A binder for ribosomal protein L11 methyltransferase faces a mixed chemical problem. The site combines helices and loops, with nonpolar side chains lying beside amides and exposed backbone, so a partner must cover the former without stranding the latter away from water. Every structure and outcome discussed here comes from computational prediction, and none from measurement.

The target sequence is: MTETDLKQKNIEPPFWAFAWPGGQAIARYILDNPSLVKNKSVLDLASGSGIAGIAALAASARHVDFNDIDPLACNSIHLNCAANGLKVYPSILRKNLIAGPTNKRSQKNSWEIIVAGDVFYEQPMSQKIFEWLLNRAREGTEVLIGDPGRCYFPEGPIEMLYQYSVKTSKMIEKEDEIVSRVYRLLHHGG

The starting design, a 64-residue minibinder, is: MSEKEKEKQKEIDKEMEELAKELAKKYPPLKIERFPGGGYIITNIKPEHLEEILEIVRRRYRRR

Each candidate is made from the running best, initially the starting design, and compared with it. Substitutions carry forward only when the modelled interface improves.

The first candidate carries N44I/L54M, and the modelled interface deteriorates. Originally, the binder's loop residue Asn44 forms a backbone hydrogen bond with target Ala17, while Leu54, in its second helix, rests against target Asn75, His78 and Leu79. The candidate cannot be placed reliably, so its new contacts are unknown.

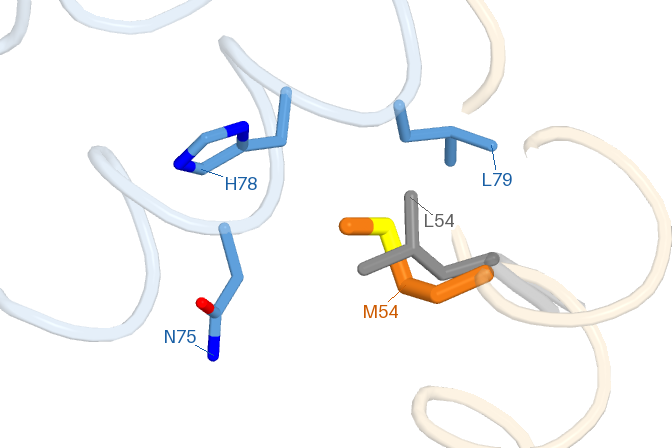
L54M is shown near target Asn75, His78 and Leu79, with the old side chain gray, the new one orange and target residues blue. Dashes in these pictures mark polar contacts in a single prediction; only those that persist from model to model count as bonds in the text.

With N44I/I45P, the modelled interface also deteriorates. Both substitutions fall in the binder loop where Ile45 meets target Trp16. No dependable arrangement emerges, and their effects cannot be separated.

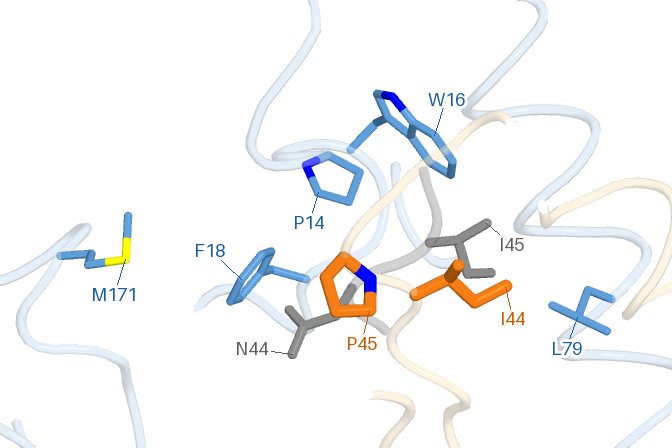
N44I/I45P is shown with target Pro14, Trp16, Phe18 and Leu79.

Y40H/I45L makes the modelled interface deteriorate. Tyr40, in the binder's second strand, originally bonds through its backbone to target Asn84. The new placement is too uncertain to show whether this bond or the loop's contact with target Trp16 survives.

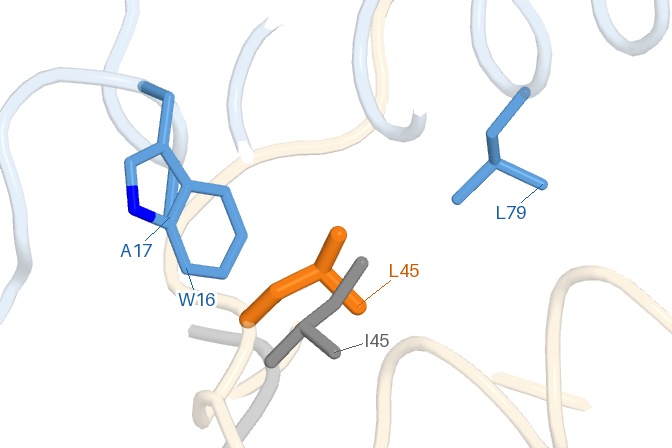
I45L is shown with target Trp16, Ala17 and Leu79.

Under I41K/L54M, the modelled interface deteriorates. Binder Ile41, on the second strand, lies against target Ile51 and Asn80. Burying a lysine's charge there could be costly, but the position of the binder becomes uncertain and the methionine may share responsibility.

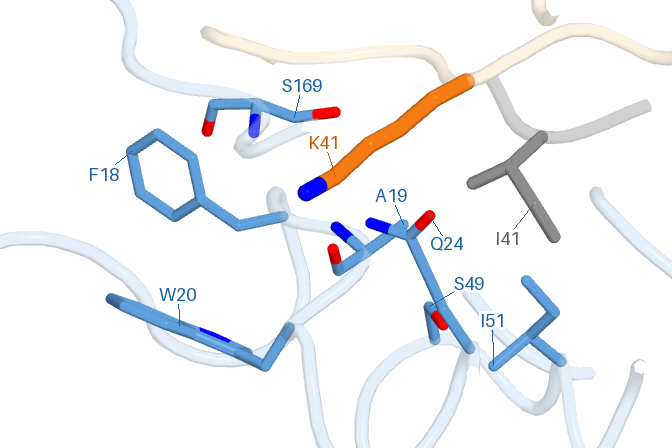
I41K, overlaid on the earlier design's pose, is shown near target Ala19, Gln24 and Ile51.

F35K alone causes the modelled interface to deteriorate. Phe35, on the binder's first strand, covers target Ala19, Gln24 and Ile51. Lysine yields no trustworthy complex, which suggests that a flexible, charged chain is a poor replacement for the broad nonpolar ring.

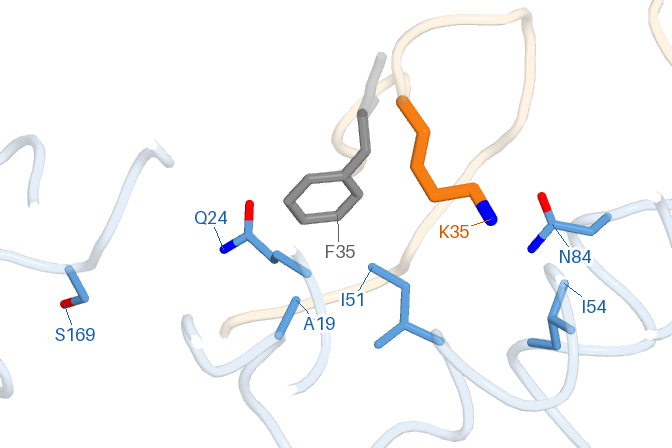
F35K is shown with target Ala19, Gln24 and Ile51.

With Y40G, the modelled interface improves greatly. The backbone bond to target Asn84 needs no side chain and persists. Binder Ile12 now reaches that same asparagine, and binder Glu33 and Ile41 meet target Ala19. Removing the ring may let this particular design settle closer. It becomes the running best.

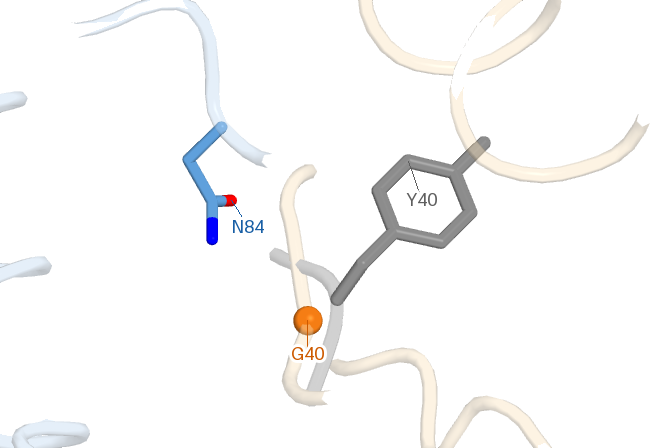
Y40G is shown beside target Asn84.

G40L follows, and the modelled interface deteriorates. Leucine keeps the backbone bond, but the contacts just gained by binder Ile12, Glu33 and Ile41 disappear. In these surroundings, bulk at position 40 seems to hinder close approach.

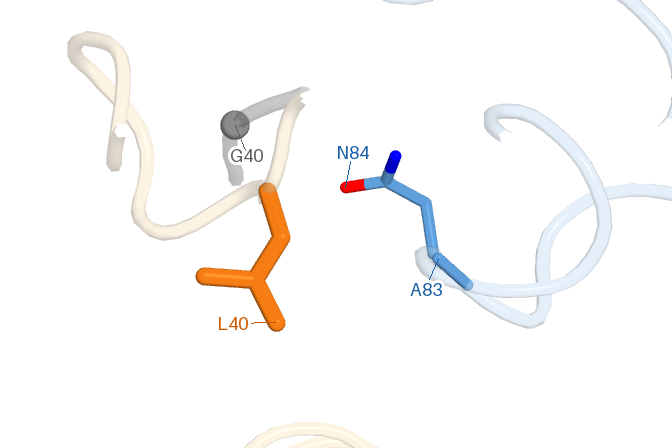
G40L is shown beside target Ala83 and Asn84.

The modelled interface responds to I45F by deteriorating sharply. Binder Ile45 sits against target Trp16, whereas the phenylalanine candidate finds no reliable placement. A larger, rigid ring may be difficult for the loop to accommodate.

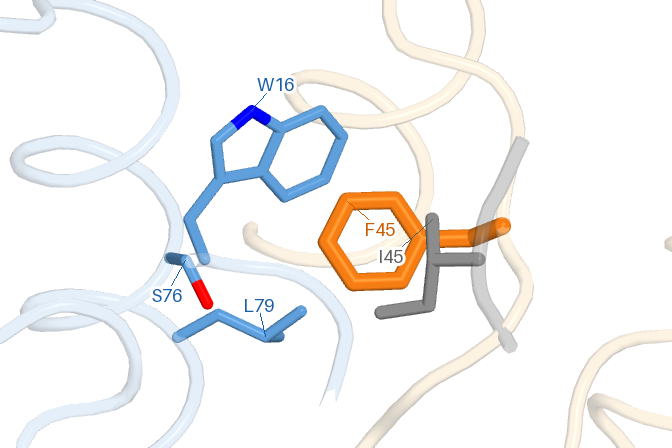
I45F is shown with target Trp16, Ser76 and Leu79.

When L54M is made alone, the modelled interface deteriorates greatly. Methionine touches target Asn75, His78 and Leu79 just as leucine does. Elsewhere, binder Tyr61 gains bonds to the backbone of target Leu86 and Lys87, and binder Glu33 leaves target Ala19. These contacts do not explain so large a loss, though ordering the more flexible methionine may carry a cost.

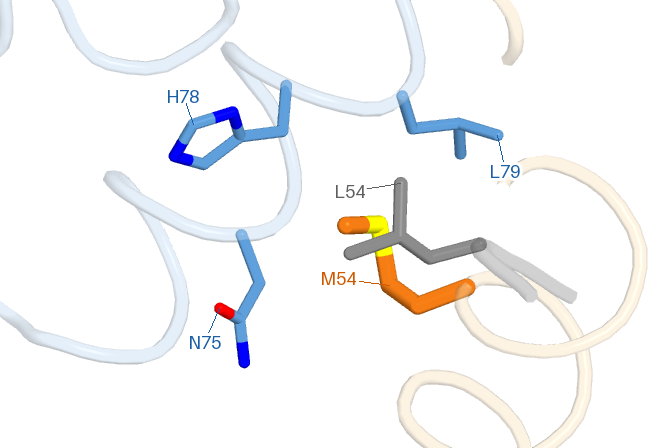
L54M is shown with target Asn75, His78 and Leu79.

G39I/Y61D improves the modelled interface. Gly39, on the binder's second strand, only grazes target Asn84, but isoleucine reaches the nonpolar target residues Ile54 and Ala55. In the second helix, Asp61 gives up tyrosine's hydrogen bond and most of its contact with target Ala82. Binder Leu19 also replaces Met16 against target Ala83, and binder Pro47 meets target Pro14. The added nonpolar burial is a plausible cause, although neither substitution is tested alone. Both carry forward.

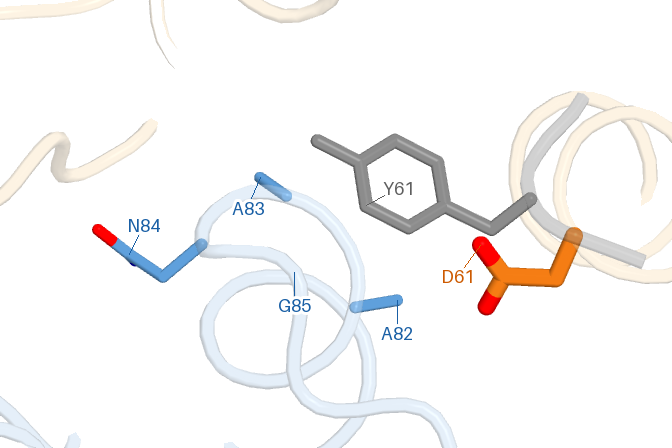
Y61D is shown with target Ala82, Ala83, Asn84 and Gly85.

For I45L/D61N, the modelled interface deteriorates markedly. Binder Leu45 retains target Trp16 and adds Leu79, but its neighbours Thr43 and Asn44 lose their contact and backbone bond, respectively, with target Ala17. Binder Asn61, like aspartate, hardly reaches target Ala82. A disturbed loop is thus the likelier, though unproven, explanation.

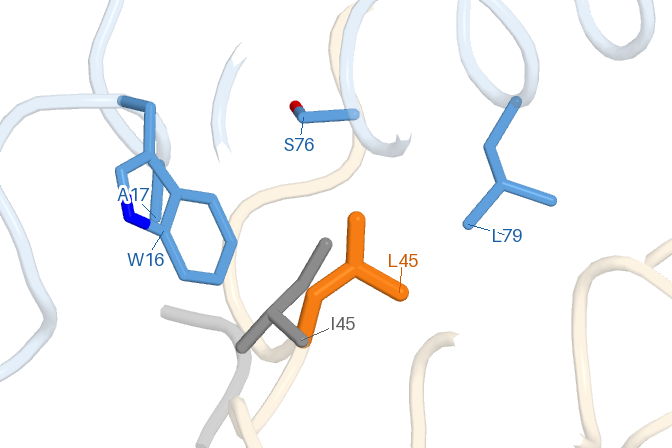
I45L is shown with target Trp16, Ala17, Ser76 and Leu79.

With I12Y/G40Y, the modelled interface improves, giving a new running best. In the binder's first helix, Tyr12 keeps isoleucine's contact with target Asn84 and adds hydrogen bonds to the backbone of target Ala83 and Gly85. Tyrosine's reach and hydroxyl suit such backbone at the end of a helix. Binder Tyr40 retains the bond to target Asn84, while binder Ile39 shifts from target Ile54 to Leu31. Glycine is evidently not essential at position 40, but whether restoring tyrosine helps or is merely outweighed remains open.

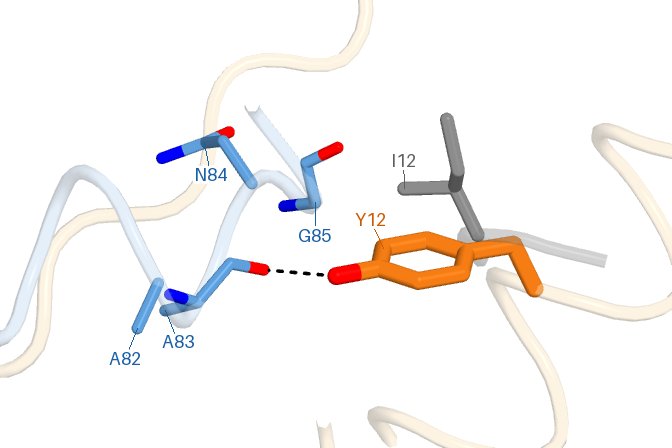
I12Y is shown with target Ala82, Ala83, Asn84 and Gly85.

L50Q leads the modelled interface to deteriorate. Leu50, in the binder's second helix, spans target Trp16, Leu72 and Asn75. Glutamine hydrogen-bonds to the asparagine but abandons the nonpolar pair, and the binder loop loses its Asn44 bond and Ile45 packing. The new polar bond apparently cannot repay these losses.

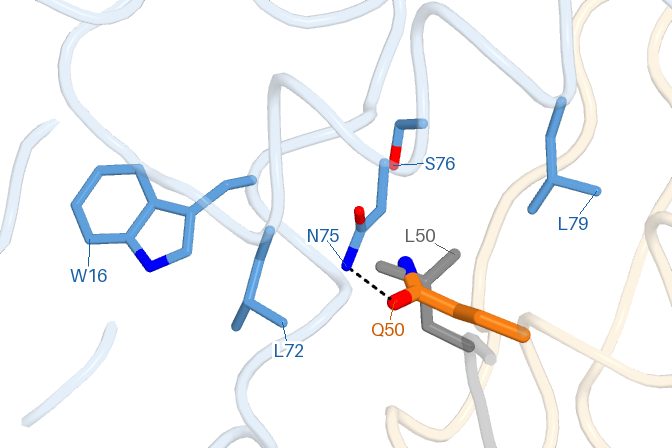
L50Q is shown with target Trp16, Leu72 and Asn75.

I45P leaves the modelled interface essentially unchanged. Proline still meets target Trp16, and binder Thr43 and Asn44 gain contact with target Phe18. Binder Pro47 moves from target Pro14 to Leu72, while binder Leu50 loses target Leu72 and Asn75. Gains and losses seem to cancel, and the running best keeps Ile45.

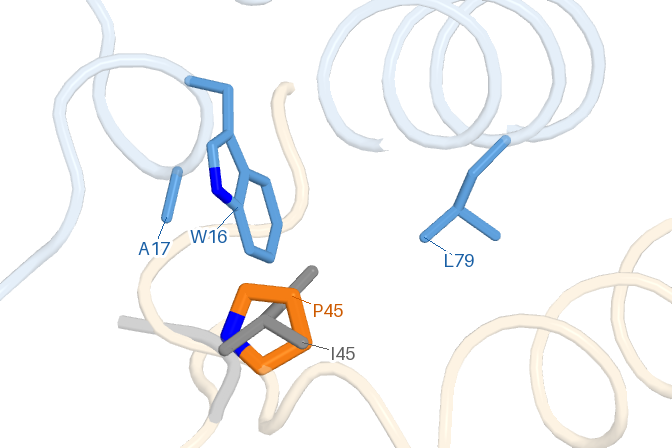
I45P is shown with target Trp16, Ala17 and Leu79.

In the candidate L50I/L54F, the modelled interface deteriorates. Binder Ile50 keeps target Asn75 but misses Trp16 and Leu72, whereas binder Phe54 preserves leucine's contacts with target His78 and Leu79. Isoleucine branches nearer the backbone and may lack the right reach, though the ring could also contribute.

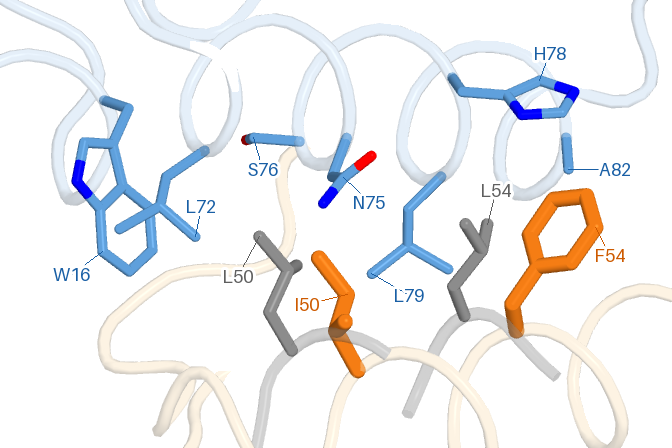
L50I/L54F is shown with target Trp16, Leu72, Asn75, His78 and Leu79.

Combining I45F/I56E makes the modelled interface deteriorate. Binder Phe45 extends beyond target Trp16 to Ser76 and Leu79, yet the bond between binder Asn44 and target Ala17 breaks. Position 56, in the second helix, has no lasting target contact with either side chain. Extra packing at position 45 again appears to come at the loop's expense.

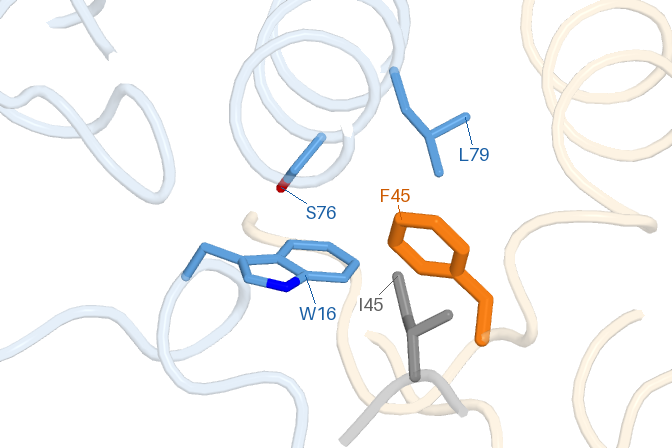
I45F is shown with target Trp16, Ser76 and Leu79.

With I39M/I42L, the modelled interface deteriorates. Binder Met39 adds target Ile51 and Ile54 to the Leu31 and Ala55 already covered. Along the same strand, binder Leu42 keeps target Leu79 and the backbone bond to Asn80 but loses Ala83. That loss or methionine's flexibility could be responsible; touching more residues does not guarantee a better fit.

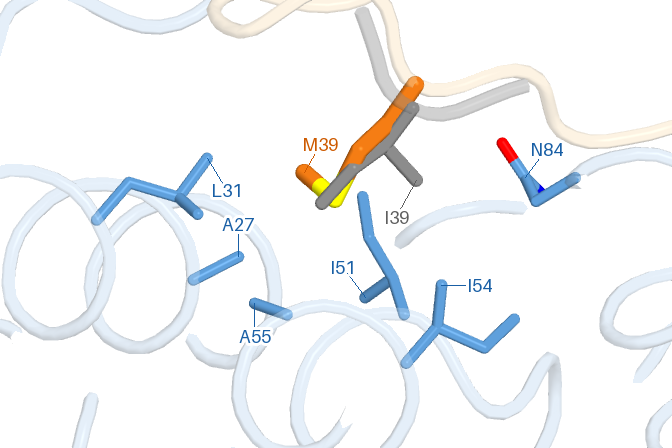
I39M is shown with target Leu31, Ile51, Ile54 and Ala55.

E33D/Y40F causes the modelled interface to deteriorate severely. Binder position 33, on the first strand, has no persistent target contact before or after, and Phe40 keeps the backbone bond to target Asn84. Binder Pro47 loses target Pro14, while binder Tyr12 and Ile39 actually gain contacts. These changes leave the outcome unexplained.

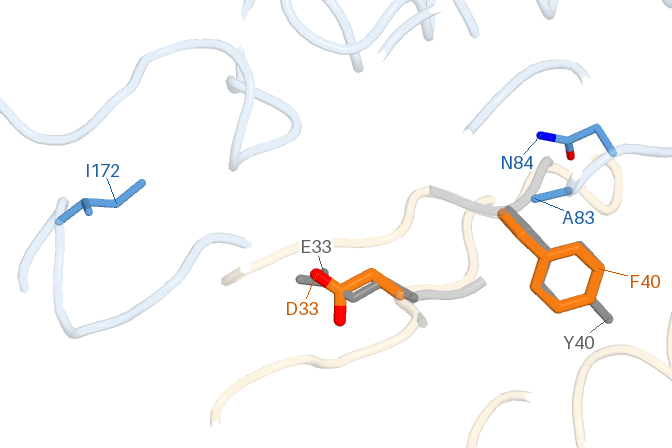
E33D/Y40F is shown with target Ala83, Asn84 and Ile172.

The best design overall differs from the start by I12Y/G39I/Y61D, position 40 having returned to tyrosine. Its modelled interface is greatly improved over the start and is predicted with confidence.

Its sequence is: MSEKEKEKQKEYDKEMEELAKELAKKYPPLKIERFPGGIYIITNIKPEHLEEILEIVRRRDRRR

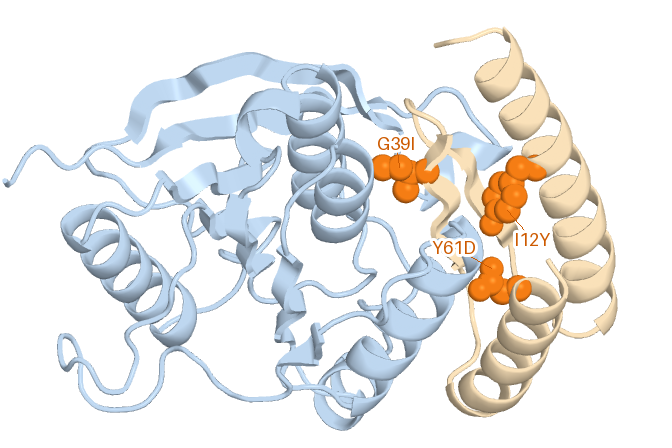
The whole final complex is shown with the target pale blue, the binder pale orange and side chains that differ from the start as orange spheres.

The predictions favor a binder that combines nonpolar packing with backbone hydrogen bonds. On the binder's strands, aromatic Phe35 and branched Ile41 cover target Ala19 and Ile51, Ile39 covers target Leu31 and Ala55, and Ile42 covers target Leu79 and Ala83. The backbone at binder positions 40, 42 and 44 bonds to target Asn84, Asn80 and Ala17, respectively, and binder Tyr12 adds bonds to the target backbone.

Around target Trp16 and the helix bearing Leu79, the models prefer compact isoleucine or proline at binder position 45 and leucine at 50 and 54. They disfavor lysine at 35, glutamine at 50, methionine at 54, phenylalanine at 45 and, more generally, changes that break the loop's bond to target Ala17. The best side chain at position 40 may depend on its surroundings, so even a conservative substitution there needs to be judged within the whole design.